User: A methionine on one helix sits amid the nonpolar patch that this nanobody covers on an LXG domain-containing protein from Secundilactobacillus. What does this site ask of a binder?

Target: MKPNNMASYLPVLTQIIENTDKTGGEMNADFEQLRQAIDQDQVAGLGTETLTTIKATFQKGTDTYTQNLNQLQQASVPVRILGKHKQLVSAYRNYAEACQAMVNAIDPEQQTVDVEAFDTSEHEQENMMEKVTNAAQRIMATVM

Starting nanobody: EVQLVESGGGLVQAGGSLRLSCVASGITDDDDLMAWYRQPPGNERDWVATILARFIFYADSVKGRFTVSRDNAKNTLYLQMNSLEPEDTATYYCWDFNHDIWGQGTLVTVSS

Modelled complex:
Amino acid sequence: MKPNNMASYLPVLTQIIENTDKTGGEMNADFEQLRQAIDQDQVAGLGTETLTTIKATFQKGTDTYTQNLNQLQQASVPVRILGKHKQLVSAYRNYAEACQAMVNAIDPEQQTVDVEAFDTSEHEQENMMEKVTNAAQRIMATVM
Amino acid sequence: EVQLVESGGGLVQAGGSLRLSCVASGITDDDDLMAWYRQPPGNERDWVATILARFIFYADSVKGRFTVSRDNAKNTLYLQMNSLEPEDTATYYCWDFNHDIWGQGTLVTVSS
Repeated sequence: MKPNNMASYLPVLTQIIENTDKTGGEMNADFEQLRQAIDQDQVAGLGTETLTTIKATFQKGTDTYTQNLNQLQQASVPVRILGKHKQLVSAYRNYAEACQAMVNAIDPEQQTVDVEAFDTSEHEQENMMEKVTNAAQRIMATVM
Repeated sequence: EVQLVESGGGLVQAGGSLRLSCVASGITDDDDLMAWYRQPPGNERDWVATILARFIFYADSVKGRFTVSRDNAKNTLYLQMNSLEPEDTATYYCWDFNHDIWGQGTLVTVSS
């Protein structure tokens, strides 16, 4: 057993990280379908109904990430990791914003994707998830 | 009841490699957080690595040399240890957060 004054914080971090991973996995198939269509210049070929479904899937995932951010902001944070937690919150906020930017790049009505915005948002998601992971690593190194 | 059984320890020369296994039994669901710890002779138990979902976190002293992986079909957590140093000599333990249980440990001895 690893008892410490962080017993209430570790479950919160665990739930957020696990939920983030699950949510990303649930969007994977739709992301790969859209990414392939973008790369082949065949976005219009997916059609309005498919693009609407993909956009809705990404919006649902983004809403989940925003809920996770709110939970992180409301968490009781031990003093020893307060600074590390703030870094986690900042990185997570940027991650959620990048996810929203990707959703906003999809226009089902016009059957288009703003490819520059989509690519930028994908890159930012990767960068910010790396920062989320690094912040979580620093917290884990302290609480574990 | 949940049980963890470590194996794969042994004697190895510095620079060598070993792979440790932690077989979990009695676990029926997604186990969110598992970790490897080690206890060097005469010292306190030190954190080595944690797996949380698909994310893996390492102590600075082992980063780049140790790799954690999981085989869900076998309910087994692995610790691949490369470039072993005498300072890695310890009894290695697997820990499950949700059930707060430890395995019996497996001894790793790294000779100069």

Advisor: That is target Met140, which lies against binder Trp47 and Phe57, numbering sequentially along each chain. All structures and binding outcomes here come from computation, not experiment.

User: The first step makes binder mutations p.Asp31Thr and p.Tyr58Leu. Asp31 has no stable contact, while the Tyr58 backbone hydrogen-bonds to target Gln137.

Advisor: Predicted binding is improved, and both mutations enter the running best. Leu58 keeps the backbone bond and binder Leu33 gains target Thr14, but the contacts single out neither mutation.

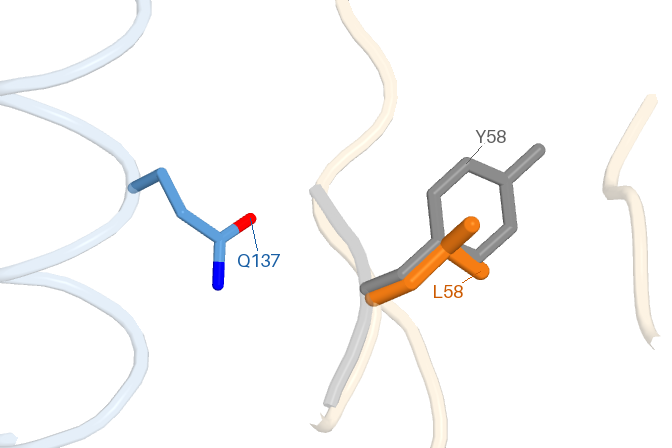
The p.Tyr58Leu site beside target Gln137, with the old side chain gray, the new orange and the target blue. Here and below, any dashes link polar atoms that lie close in one sampled model; only those that persist from model to model count as bonds in the text.

User: What about p.Leu33Tyr with p.Asp100Glu? Leu33 touches target Thr14, and Asp100 hydrogen-bonds to the backbone of target Met1 and Lys2.

Advisor: Predicted affinity is far lower. Tyr33 still touches Thr14, but the binder shifts and Glu100 trades those bonds for contact with target Ala7. Either larger side chain could disturb the fit.

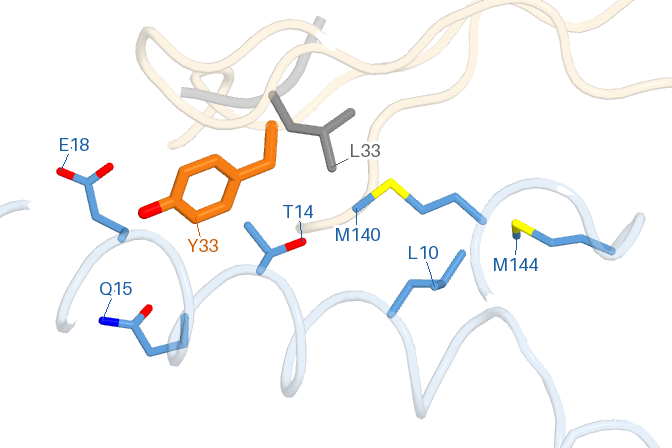
The p.Leu33Tyr mutation near target Leu10, Thr14 and Met140.

User: Binder Arg54 forms a salt bridge with target Asp21. What does p.Arg54Lys do?

Advisor: Predicted binding is essentially unchanged, so Arg54 stays. Lysine touches Asp21 without the bridge, suggesting that the bridge adds little.

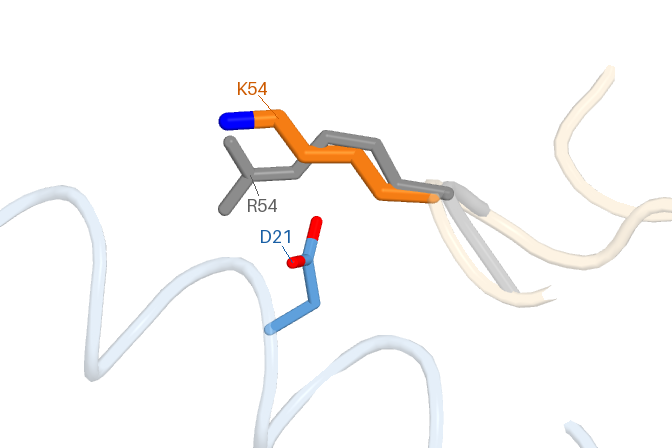
The p.Arg54Lys mutation beside target Asp21.

User: And p.Phe97Leu? The ring rests against target Lys2, Leu10, Pro11 and Thr14.

Advisor: It is far inferior by the score. No reliable binding arrangement emerges, so contacts cannot explain the loss.

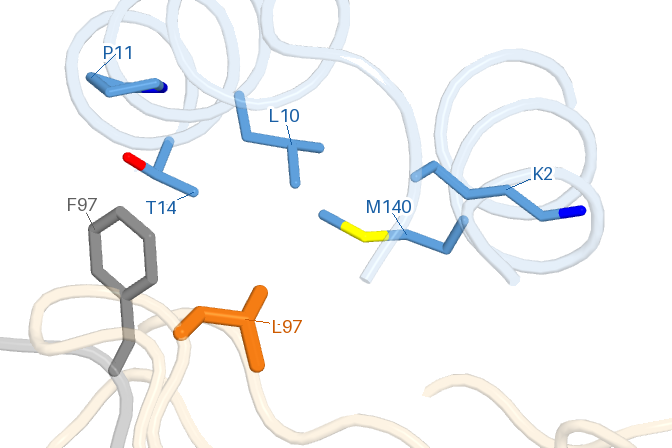
The p.Phe97Leu site with target Lys2, Leu10, Pro11 and Thr14.

User: Next come p.Asp32Gln and p.Leu52Ala. Asp32 sits against the like-charged target Glu18, and Leu52 touches target Thr14, Ile17 and Glu18.

Advisor: The pair is predicted to weaken binding greatly. Gln32 has no lasting contact and Ala52 only grazes Ile17. Lost nonpolar packing may outweigh any relief of repulsion.

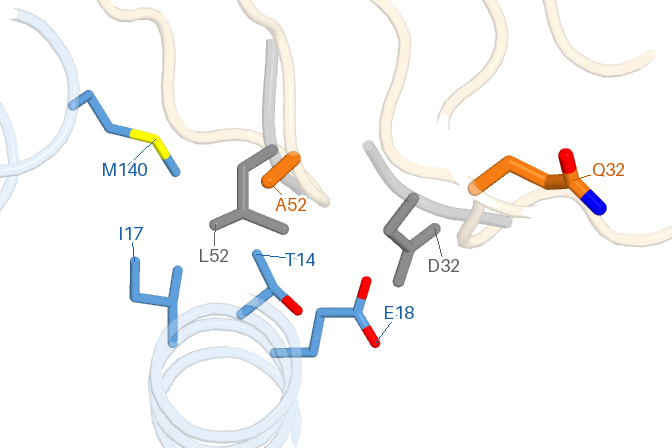
Mutations p.Leu52Ala and p.Asp32Gln near target Thr14, Ile17 and Glu18.

User: How about p.Ala53Arg with p.Trp95Phe? Ala53 meets target Asp21, and Trp95 meets target Lys2 and Pro3.

Advisor: Predicted binding is sharply reduced. The binder's placement is uncertain, and neither mutation can be blamed alone.

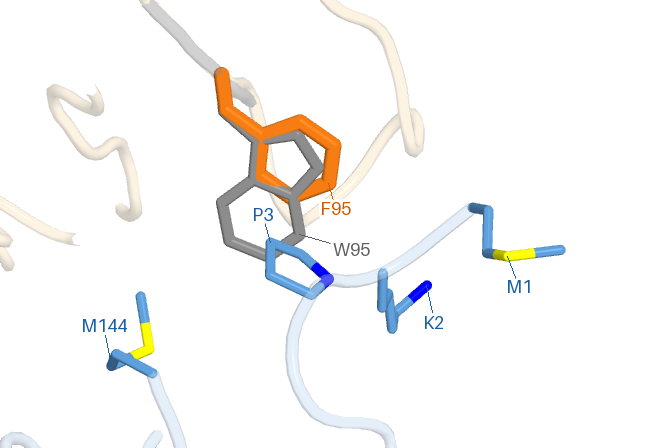
The p.Trp95Phe site, overlaid on the earlier pose, with target Lys2, Pro3 and Met144.

User: Suppose p.Leu58Tyr accompanies p.Phe97Arg. The Leu58 backbone bonds to target Gln137, and Phe97 covers the patch around target Leu10.

Advisor: Predicted affinity is about level, and the running best stands. Tyr58 keeps the bond, while Arg97 touches only Leu10. A ring at binder position 97 thus seems dispensable here. Perhaps arginine reaches where leucine cannot, though the paired reversion clouds the comparison.

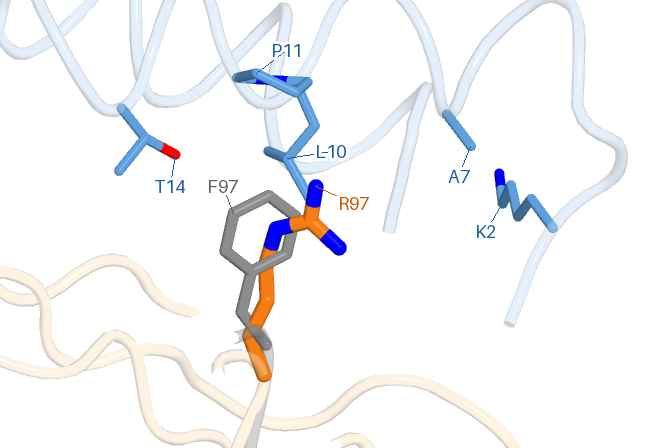
The p.Phe97Arg mutation near target Leu10 and Pro11.

User: Binder Phe57 lies against target Ala136, Gln137 and Met140. What follows from p.Phe57Ile?

Advisor: Predicted affinity is much lower. The complex has no dependable pose; possibly a branched side chain cannot replace a flat ring against this helix.

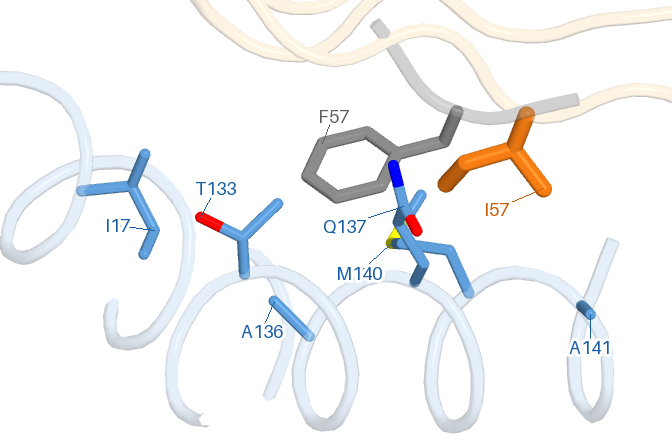
The p.Phe57Ile site with target Ala136, Gln137 and Met140.

User: What of p.Phe55Val with p.Phe57Tyr? Phe55 touches target Ile17, Asp21 and Met129, and Phe57 has the contacts just described.

Advisor: This step is greatly inferior by the score, with no trustworthy placement. Shrinking one side chain or adding a hydroxyl to the other could spoil the packing.

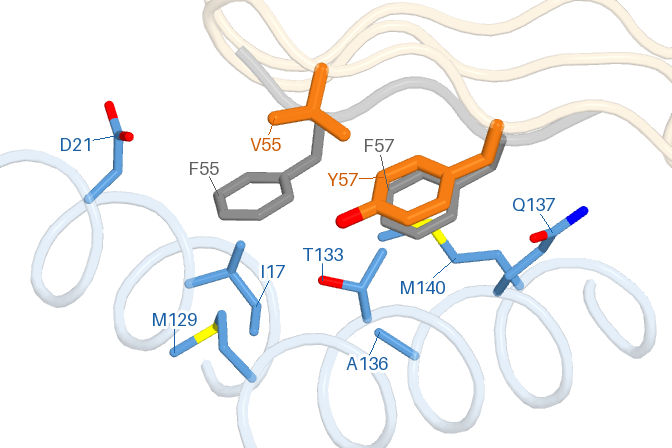
Mutations p.Phe57Tyr and p.Phe55Val near target Ile17, Met129 and Met140.

User: And p.Asp32His with p.Phe57Ile, changing the acid beside target Glu18 and the ring on target Met140?

Advisor: Together they are predicted to weaken binding severely. His32 finds no steady partner, Ile57 keeps target Gln137 and Met140 but loses Ala136, and binder Leu58 loses its backbone bond. Isoleucine's earlier result makes it the likelier cause.

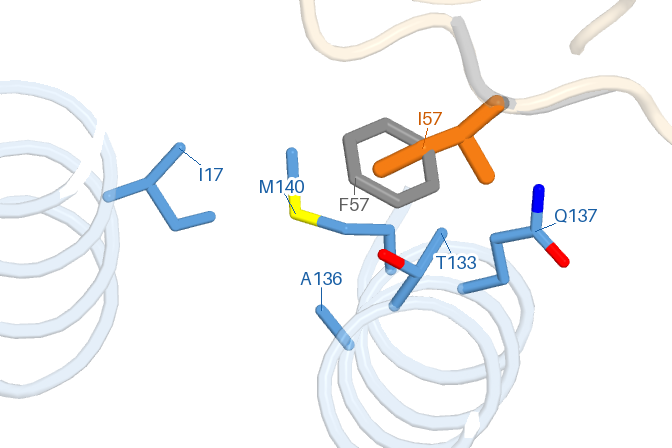
The p.Phe57Ile mutation among target Thr133, Ala136, Gln137 and Met140.

User: What does p.Leu52Asp do where leucine meets target Thr14, Ile17 and Glu18?

Advisor: Predicted binding is heavily reduced, and the pose is unresolved. A carboxylate probably suits neither nonpolar Ile17 nor negative Glu18.

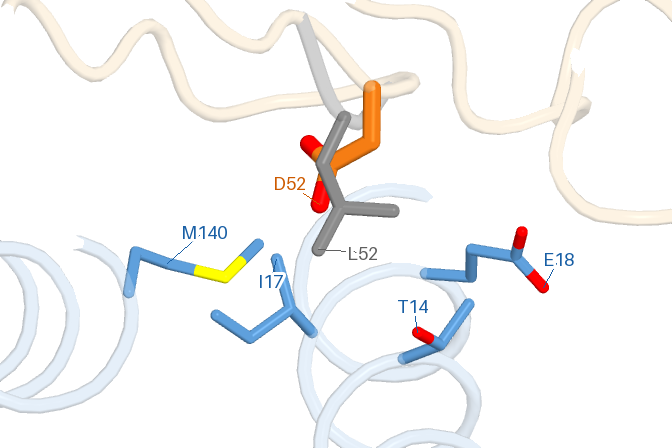
The p.Leu52Asp variant, overlaid on the earlier pose, beside target Thr14, Ile17 and Glu18.

User: How does p.Trp95Ile fare, given the tryptophan's contact with target Lys2 and Pro3?

Advisor: By the score, it is far inferior. No convincing pose appears, so it is only an inference that this end of the target needs the broad indole ring.

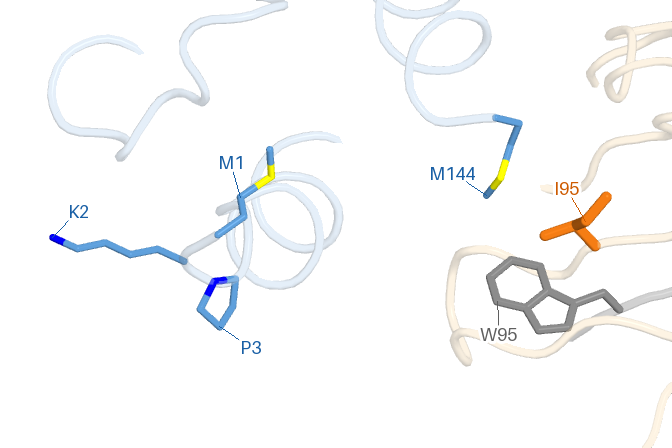
The p.Trp95Ile site with target Met1, Lys2, Pro3 and Met144.

User: And p.Leu52Val, again at the leucine touching target Thr14, Ile17 and Glu18?

Advisor: Predicted affinity is higher, and Val52 joins the running best. It retains Ile17 and Glu18, while binder Phe57 gains target Ile17. Valine may be compact enough to let that ring approach while offering more nonpolar surface than alanine.

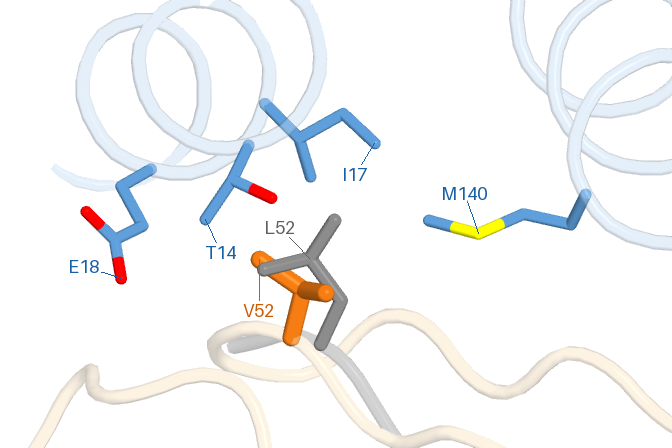
The p.Leu52Val mutation beside target Thr14, Ile17 and Glu18.

User: Consider p.Phe57Ser with p.Trp95Tyr. Phe57 now touches target Ile17, Ala136, Gln137 and Met140, while Trp95 just brushes target Met1 and Met144.

Advisor: Predicted binding is much reduced, with no clear docking arrangement. Losing the Phe57 ring is a plausible cause, although this step does not isolate it.

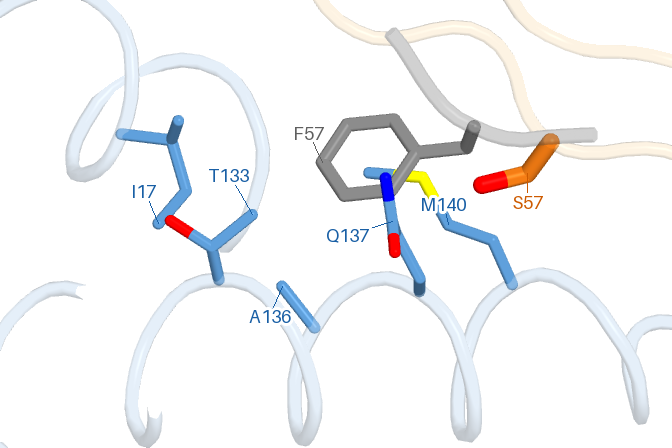
The p.Phe57Ser site with target Ile17, Ala136, Gln137 and Met140.

User: What about p.Thr50Tyr with p.Ala53Lys? Thr50 touches target Met140, and Ala53 touches target Asp21.

Advisor: The pair gives far lower predicted affinity. Its pose is uncertain, and either enlargement might crowd the interface.

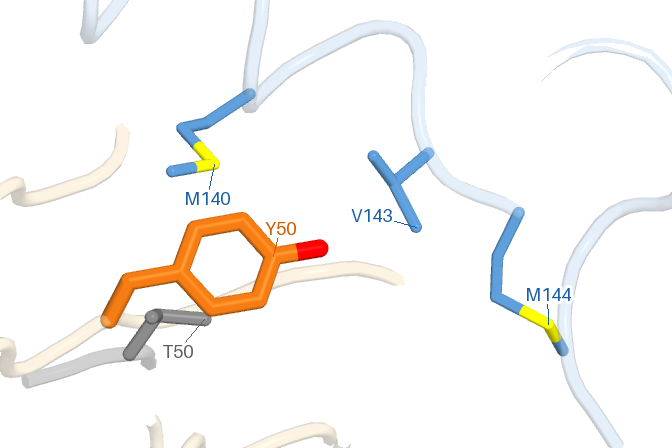
The p.Thr50Tyr mutation near target Met140, Val143 and Met144.

User: With p.Phe57His, a different ring replaces the one between target Ile17 and Met140. What happens?

Advisor: It is predicted to weaken binding greatly, and no reliable pose results. Histidine is probably too small or polar for this patch.

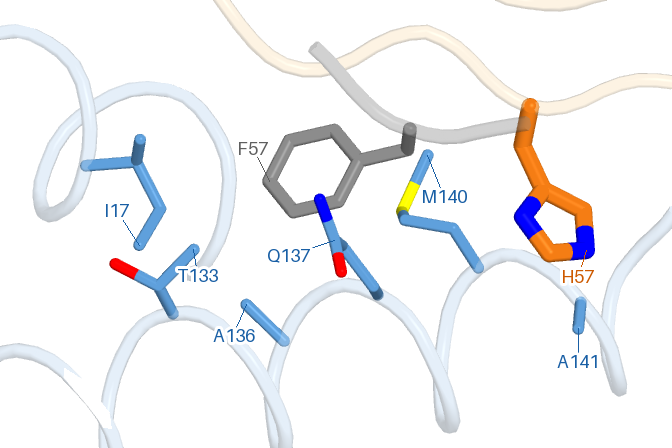
The p.Phe57His site among target Ile17, Ala136, Gln137 and Met140.

User: Binder Asp32 still lies near target Glu18. How does p.Asp32Gly compare?

Advisor: It is superior by the score and becomes the running best. The Gly32 backbone hydrogen-bonds to Glu18, and binder Leu33 reaches target Met140. Glycine likely removes repulsion and lets the loop approach; glutamine and histidine made no such bond in their paired steps.

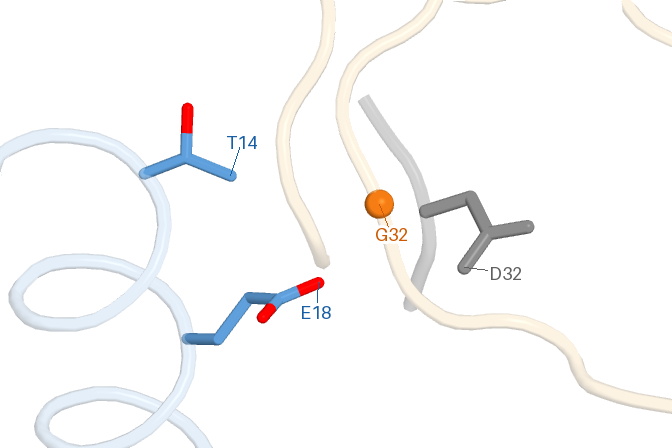
The p.Asp32Gly mutation beside target Thr14 and Glu18.

User: And p.Thr31His with p.Thr50Met? Thr31 skims target Glu18, and Thr50 rests on target Met140.

Advisor: Predicted binding is strongly reduced. His31 still only skims Glu18. Met50 touches target Met140 and Met144, but binder Leu33 loses Met140 and binder Asp100 loses its packing against target Met1. Bulk at binder position 50 may displace neighbours, though it is never tested alone.

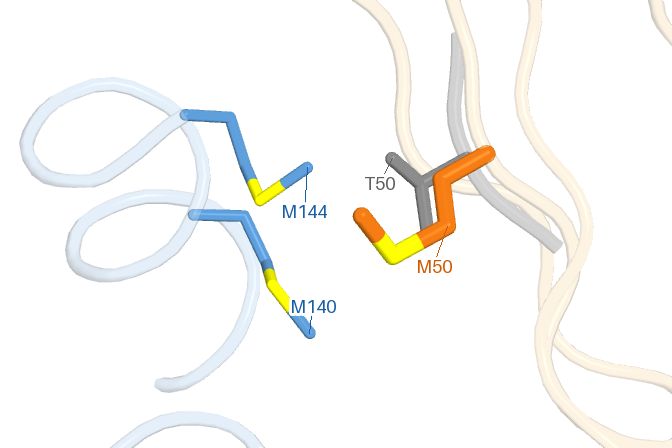
The p.Thr50Met mutation beside target Met140 and Met144.

User: Which design is best overall, and what does this target want?

Advisor: The best carries p.Asp31Thr, p.Asp32Gly, p.Leu52Val and p.Tyr58Leu. Its interface is confidently modelled, and its predicted affinity is far higher than at the start.

Final nanobody: EVQLVESGGGLVQAGGSLRLSCVASGITDDTGLMAWYRQPPGNERDWVATIVARFIFLADSVKGRFTVSRDNAKNTLYLQMNSLEPEDTATYYCWDFNHDIWGQGTLVTVSS

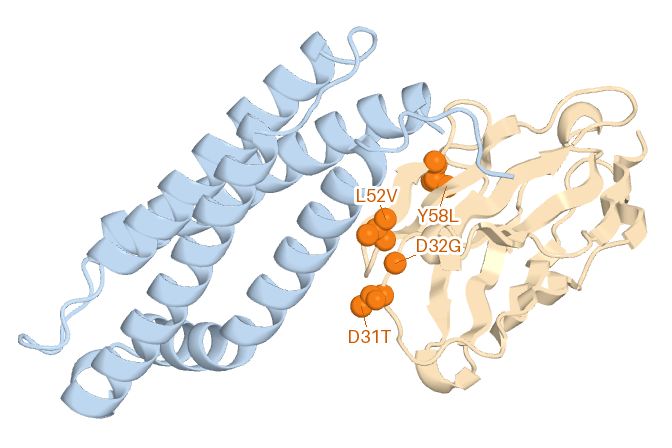
The final complex, with the target pale blue, the binder pale orange and side chains that differ from the start as orange spheres.

The predictions favor a closely fitted nonpolar core. Binder Phe57 spans target Ile17 and Met140, and compact Val52 sits against Ile17. They also favor binder Trp95 by target Lys2 and Pro3, and Gly32 offering its backbone to target Glu18.

Around this core, binder Phe55 meets target Met129, binder Tyr37 and Trp47 meet target Met144, and binder Asp100 bonds to the target's N-terminal backbone, though no step isolates their contributions. Binder position 54 accepts arginine or lysine, and position 97 takes phenylalanine or possibly arginine, but not leucine.

In the binder, the predictions disfavor aspartate at 32 or 52 and replacing Phe57 or Trp95. Less certainly, since the evidence comes from paired mutations, they favor keeping positions 50 and 53 small.